# Shaping a minibinder against a cyanobacterial DUF6884 protein

The starting design was a helical minibinder of 73 residues, modelled against a DUF6884 domain-containing protein from Cyanobacteriota. Nothing here was made or assayed, and all structures and binding effects are predictions.

Target sequence: MEMKVAVSQVMHMVIAATSYNMGLIACSMSKSQEARRAKELYTGDLFKKSRRYLELMGVRYVILSAKLGVIEPEEIICPYECTLNEMDFIARQGWAQKVASRIQEIEPRGGKLLILAPKRYREFASYLPAQKYELEAPLAGKRIGQQQAWLKHQIQLLQSPATILGVEQ

Starting binder: DEELKGMSRDELLEYAFRTFIRYLKRKGKIPKNISEDRAKRNERMFRRFFENTFGGLDRADLIELVRVVRELQ

Modelled complex:
């Protein structure tokens, strides 16, 4: 393993982290039983890994909730039961339009969005101006276990690229 | 080389970091004409990535790191 490879990997991480204007993560079905900050309410593994990844990259992010639309991570939220998978098409369209509108308020200049969410939670993208927002969905096309593994690998690279290179433990 | 001989571990790491960031800015790979607040946040993040990767290297490896980063110039 060469120092040049390690330098190149850090370079790519720095470039990637500065290229995203905002991250979006889908909520999880499993939740804490008590009201708390949204980033701490959702207890699903995929959510926790997605949150960790975005926080390590220093990317501002919001949470996509079937009930509440777009939530800031620090907002106090009560636990609830709601999923896009149980909504009919019209309700999902309304949700998607609401989410797209809110994203345009939060990031009106557009730019690159990193979306860590299942397909139904990404459907809002069709309501964003395509010439203004570039969307990246690295979990798309992967099964749940592959998504978890991909995120675990990204987190490991961000925390200890030297560990992968055998330089430091 | 002899200039590196007199530097502490912390000085070698900081020199490598500054040289690395200067290269990226000079080549337009990261933004440089941004608000002071954004620049400070970016630098904390860059430093975290860099030090997580290289902060535990011994002196010989830190010297090698400096050489590699210099070669980017």
């Amino acid at each position: 393993m060469e120092m040049k490879v390690a330098v190149s990997q850090v370079m790519h991480m720095v470039i990637a982290a500065t290229s995203y204007n905002m991250g979006l993560i889908a909520c999880s079905m499993s939740k804490s039983q008590e009201a708390r900050r949204a980033k701490e309410l959702y207890t699903g593994d995929l959510f926790k890994k997605s949150r960790r990844y975005l926080e390590l990259m220093g990317v501002r992010y919001v949470i996509l909730s079937a009930k509440l639309g777009v939530i800031e991570p620090e907002e106090i939220i009560c636990p609830y039961e709601c999923t896009l998978n149980e909504m009919d098409f019209i309700a999902r369209q309304g949700w998607a339009q609401k989410v797209a509108s809110r994203i345009q308020e939060i990031e009106p200049r557009g730019g690159k969005l990193l979306i860590l969410a299942p397909k139904r939670y990404r459907e809002f993208a069709s309501y964003l101006p395509a010439q203004k927002y570039e969307l990246e969905a690295p979990l798309a096309g992967k099964r749940i276990g592959q998504q978890q593994a991909w995120l675990k690998h990204q987190i490991q690279l961000l925390q200890s690229p030297a560990t992968i290179l055998g330089v430091e433990q | 080389d002899e200039e590196l001989k007199g530097m502490s571990r912390d000085e070698l790491l900081e020199y490598a970091f500054r040289t690395f960031i200067r290269y990226l800015k000079r080549k337009g790979k990261i933004p440089k004409n941004i608000s002071e607040d954004r620049a400070k946040r970016n630098e904390r993040m860059f430093r975290r990535f860099f030090e997580n990767t290289f902060g535990g290297l011994d002196r010989a490896d830190l010297i090698e790191l400096v050489r590699v980063v210099r070669e980017l110039q």

The binder lay along the target's N-terminal helix, whose M3, V7, V10, M11, V14, I15 and T18 form a largely nonpolar stripe. Binder helix 2 and the following loop covered the stretch around target M11 and I15, while helix 4 sat over target M3, K4 and V7. Helix 3 followed the stripe and also reached target L56, M57, L158 and P161.

Each candidate carried one binder mutation and was compared with its parent, the best design up to that point.

## Helix 3 and the surrounding rim

M45I, in helix 3, ranked about level with the parent. Methionine had rested on target A17 and M57, whereas the shorter, branched isoleucine met target G58. Elsewhere, binder V69 picked up target V7. The exchange brought no net benefit, and M45 stayed.

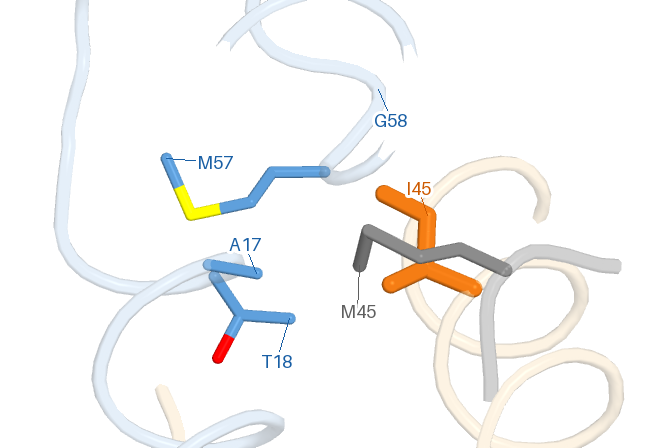
M45I beside target A17, T18, M57 and G58, with the old side chain gray, the new one orange and target residues blue. Throughout, dashed lines are the polar contacts of just the one model drawn; the text goes by what most predictions agree on, which may be fewer bonds.

D58S made no appreciable difference in silico. Neither aspartate nor serine at this loop position kept steady contact with the target, so removing the charge probably had little to act on.

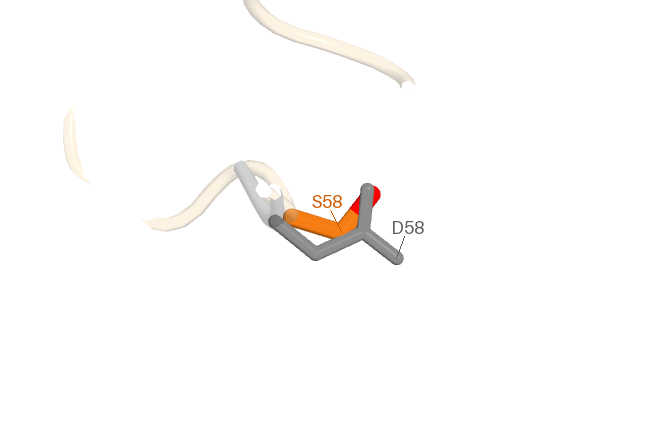
D58S, with the old binder overlaid on the new pose and no target residue near enough to draw.

K29L was computed to be neutral. In the loop after helix 2, lysine and leucine both lay against target I15, which suggests that lysine's hydrocarbon stem already supplied the nonpolar surface needed. A new salt bridge from binder R38 to target E107 did not lift the ranking.

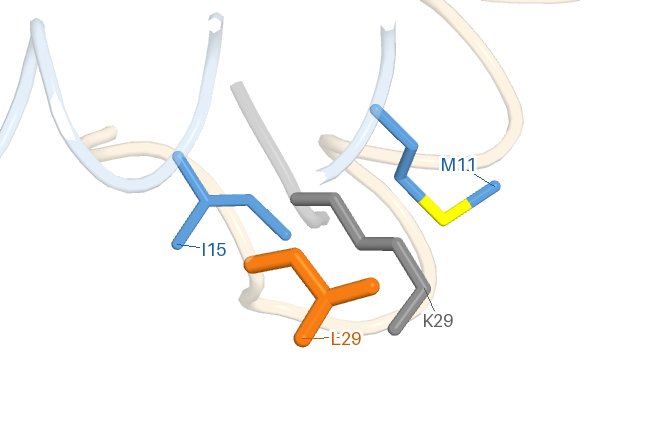
K29L near target M11 and I15.

With Y23V in helix 2, the ranking again held steady. Tyrosine had leaned on target M11, which valine only grazed, and binder F20 lost target V7. New contacts may have compensated: binder L24 reached target I15, N52 reached target P161, and V69 reached target V7.

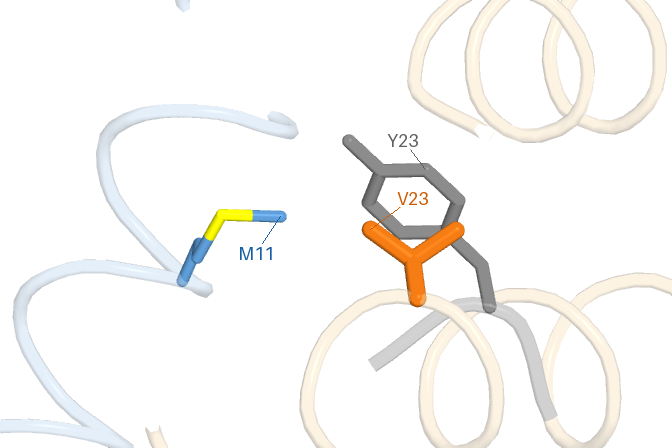
Y23V next to target M11.

## The loop after helix 3 and the edge of helix 4

G55H performed much like the parent. Neither residue engaged the target consistently. Elsewhere, binder R48 gained a hydrogen bond to the backbone of target E55, while binder R38 came close to the similarly charged target R109, two changes that may have offset each other.

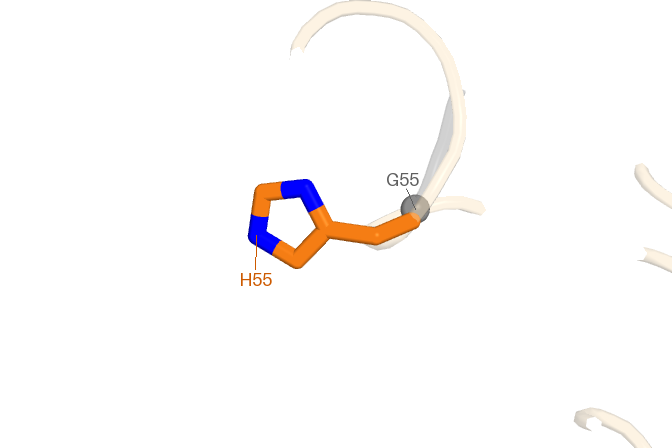
G55H, with no target residue close enough to show.

G56H, next door, also left the ranking essentially unchanged. Glycine had no steady partner, and histidine merely brushed target E168 and Q169 at the end of the chain, probably too lightly to matter.

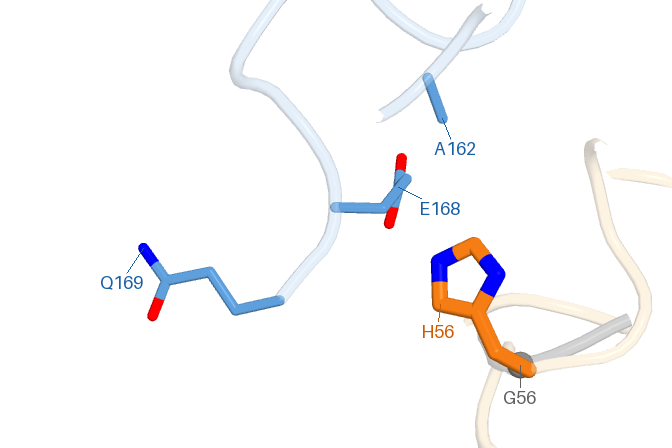
G56H with target A162, E168 and Q169.

E64F, in helix 4, was computed to be neither favorable nor unfavorable. Glutamate and phenylalanine both lay on target M3. An aromatic ring generally pairs well with methionine, but here it found no additional partner. The starting design remained the parent.

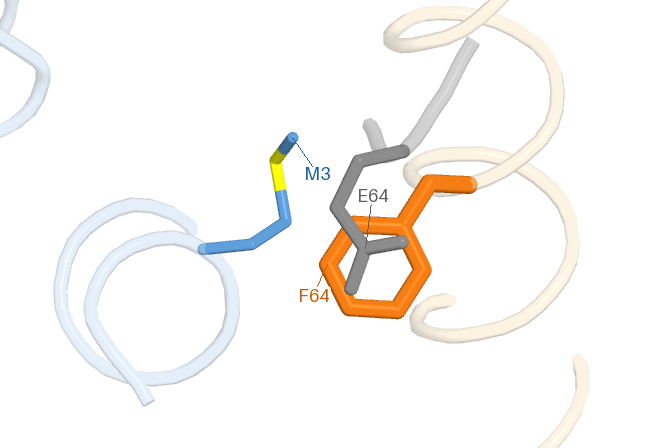
E64F against target M3.

## The nonpolar stripe and its flanks

F49I, in helix 3, ranked far better than the parent. Phenylalanine had spread across target M13, V14, A17, L56, M57 and L158, while isoleucine settled on just V10 and M13 of the target. Binder M45 now reached target V14, and binder R41 lay against target G58 and hydrogen-bonded to its backbone.

The bulky ring may have kept helix 3 from seating well, so that a smaller hydrophobic residue let its neighbors engage. A residue with many contacts is not necessarily the best fit. F49I was carried forward in the new parent.

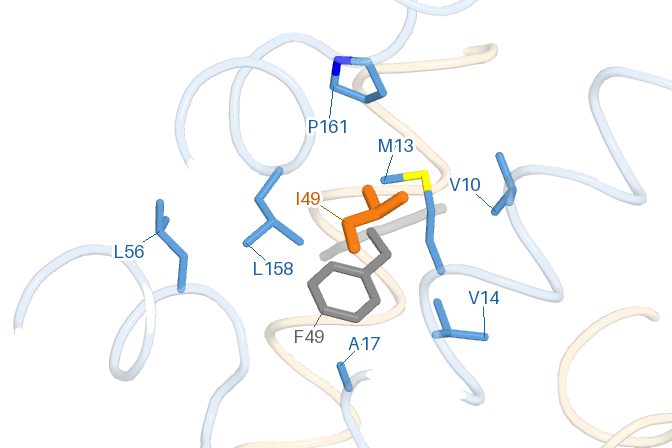
F49I among target V10, M13, V14, A17, L56, L158 and P161.

V68E underperformed in silico. Glutamate touched the same target residues as this helix 4 valine, M3, K4 and V7, but formed no salt bridge with the lysine. Placing a charge against nonpolar side chains probably cost more than it returned. Farther away, binder F20 and M45 lost target V14, and R41 no longer rested on target G58. Valine was kept.

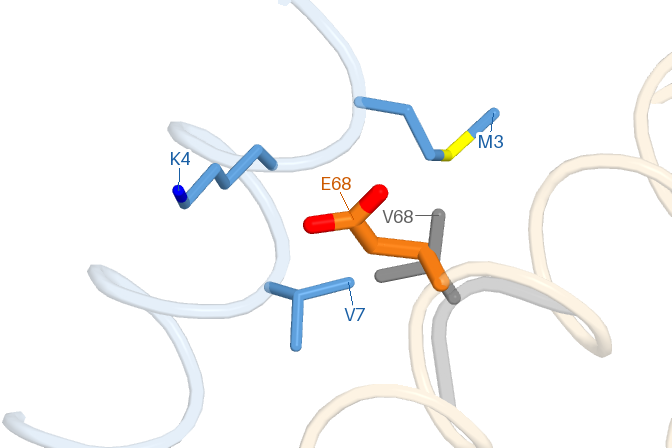
V68E facing target M3, K4 and V7.

R48T was computed to be strongly unfavorable. This helix 3 arginine had lain along target L56 and hydrogen-bonded to its backbone, whereas threonine only skimmed target L158, Q159 and S160. Binder I49 traded target V10 for L158, M45 lost target V14, and T53 lost target V167. The long arginine apparently tethered the helix in a way that a short polar side chain could not.

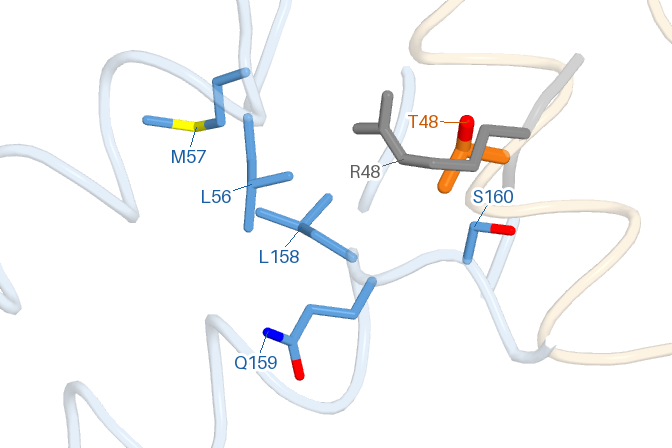
R48T with target L56, M57, L158, Q159 and S160.

L72A, near the end of helix 4, outperformed the parent in silico. Leucine had touched target M11, and alanine made no steady contact, but binder L24 gained target I15. Trimming the leucine may have let helix 2 settle more closely, although the contacts only partly explain the gain. The design with both F49I and L72A became the parent.

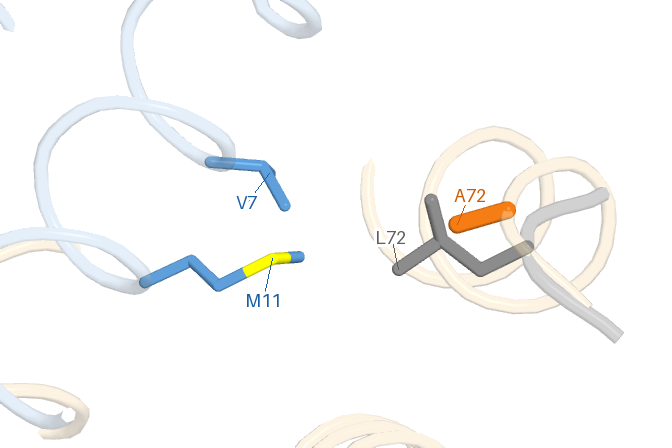
L72A near target V7 and M11.

## Helix 3 and the loop leading into it

M45I, tried on this parent, ranked far worse. Methionine had spanned target V14, A17 and M57, while isoleucine reached target M57 and G58. Binder I49 picked up target V14 and L158, but Y23 lost target M11, L24 lost target I15, and R38 lost its hydrogen bond to the backbone of target T18.

The same mutation had been neutral in the starting design, where M45 did not touch target V14. Methionine's flexible reach seems to have become important once F49I had rearranged the packing, so a result on one parent need not transfer to another.

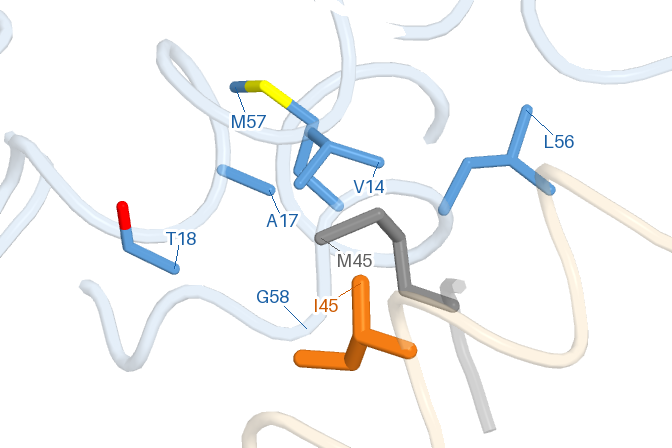
M45I amid target V14, A17, T18, L56, M57 and G58.

R41E, in helix 3, underperformed by a wide margin in silico. Arginine had hydrogen-bonded to the backbone of target G58 and lain against target G58 and R60. Glutamate held no steady contact, even though the nearby target R60 might seem to invite an acid. It cannot donate a hydrogen bond to a backbone carbonyl, which probably contributed. Binder R38 and N52 also lost their bonds to the target backbone, and M45 shifted from target V14 to G58.

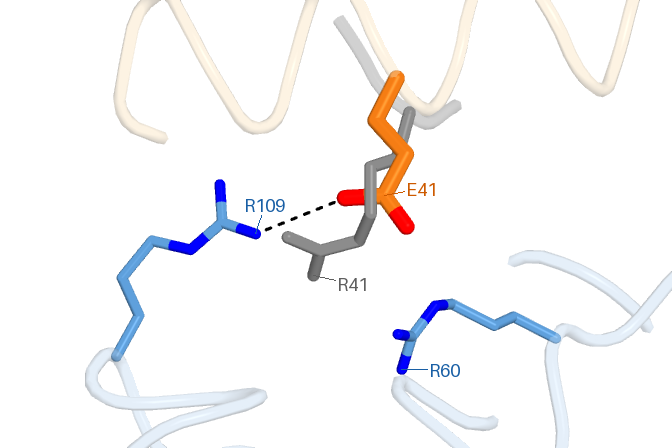
R41E near target R60 and R109, with the old binder overlaid on the new pose.

K32T ranked worse than the parent. Neither residue at this loop position touched the target steadily, though binder L24 lost target I15. An effect on the loop's shape is possible, but the contacts offer no direct explanation. Lysine was retained.

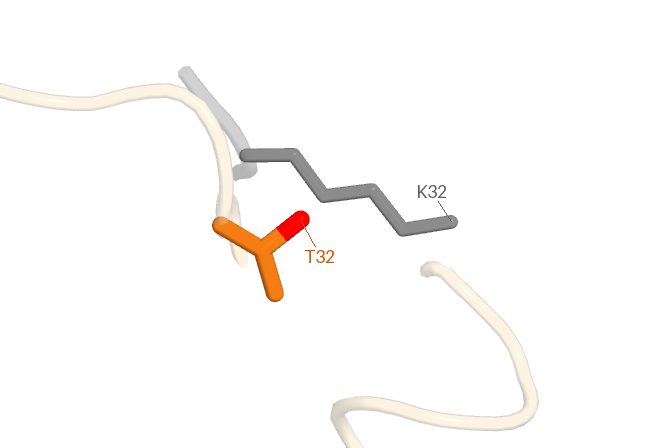
K32T, with no target residue within drawing range.

F46T was computed to be unfavorable. From helix 3, phenylalanine had covered target V14 and T18, and threonine kept only V14. Binder L24 and I49 moved onto target V14 as M45 left it, and R38 met target N21, but L24 lost target I15 and R41 lost target R60. The small polar residue probably left this patch poorly filled, so the ring stayed.

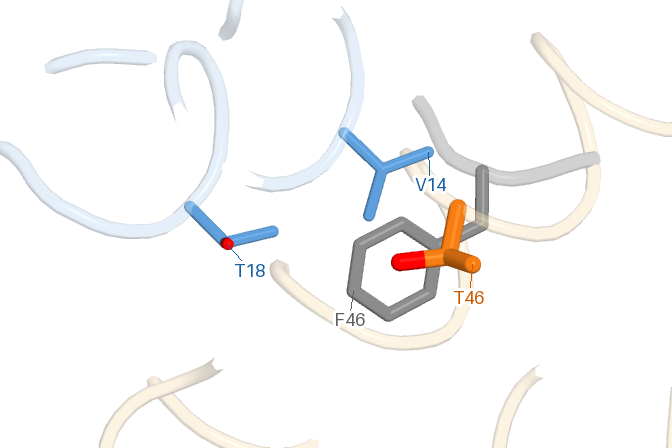
F46T over target V14 and T18.

R41K ranked far below the parent, despite keeping the positive charge. Lysine still touched target G58 but lacked arginine's backbone hydrogen bond and its contact with target R60. Binder R38 lost its bond to target T18, M45 lost target V14, and I49 lost target M13. Taken with R41E, this suggests that the position depends on the reach and hydrogen-bonding geometry of arginine's guanidinium group, which charge alone does not replace.

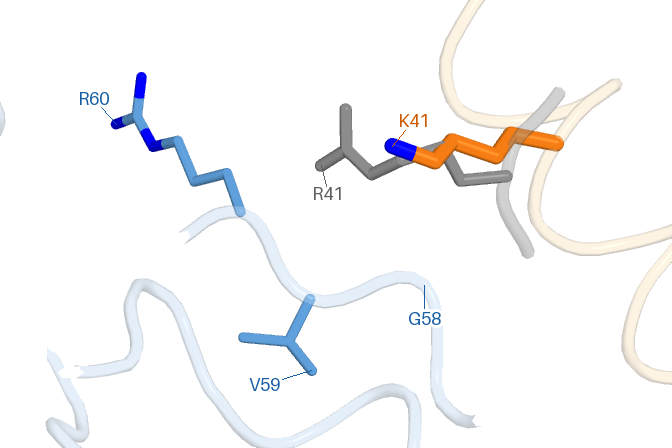
R41K beside target G58, V59 and R60.

T53Y, late in helix 3, proved strongly unfavorable in the computation. Threonine had nestled among target V10, P161 and V167. Tyrosine kept the first two, added target M13 and hydrogen-bonded to the backbone of target L157. However, binder R41 no longer lay against target G58 and R60, and binder L57 lost target V167. The large ring may have levered the helix out of position, outweighing its local gains, and the mutation was dropped.

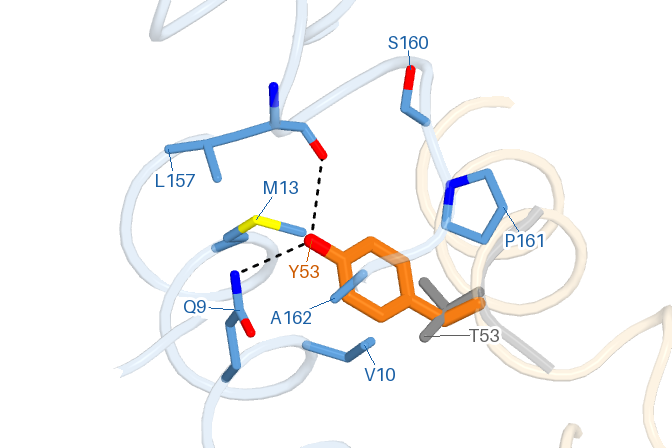
T53Y among target Q9, V10, M13, L157, S160, P161 and A162.

## What this target wants from a binder

The best design carried F49I and L72A. It ranked far better than the starting design, and its interface was predicted with confidence.

Final binder: DEELKGMSRDELLEYAFRTFIRYLKRKGKIPKNISEDRAKRNERMFRRIFENTFGGLDRADLIELVRVVREAQ

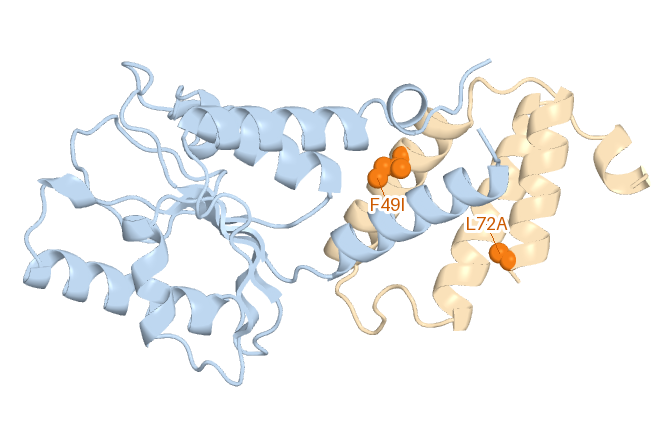
The final complex, with the target pale blue, the binder pale orange and the side chains changed from the start as orange spheres.

The predictions favor nonpolar coverage of the target's N-terminal helix, with side chains sized to fit. On the binder, that means a compact isoleucine at 49 against target V10 and M13, a flexible methionine at 45 reaching target V14, A17 and M57, and an aromatic ring at 46 over target V14 and T18. They also favor a small residue at 53, valine at 68 and alanine over leucine at 72. Binder F20, L24 and F54 covered much of the remaining stripe, though they were never varied.

Beside the stripe, the predictions favor arginines at binder positions 41 and 48, hydrogen-bonding to the backbone of target G58 and L56. Binder R38, N52 and G56 added further modelled hydrogen bonds to the target.

The computed results argue against bulky rings at 49 or 53, an acid at 68, threonine at 32 or 46, replacing either arginine, and isoleucine at 45 once F49I and L72A are present. Binder positions 23, 29, 55, 56, 58 and 64 tolerated the mutations tried without benefit, but were tested only in the starting design.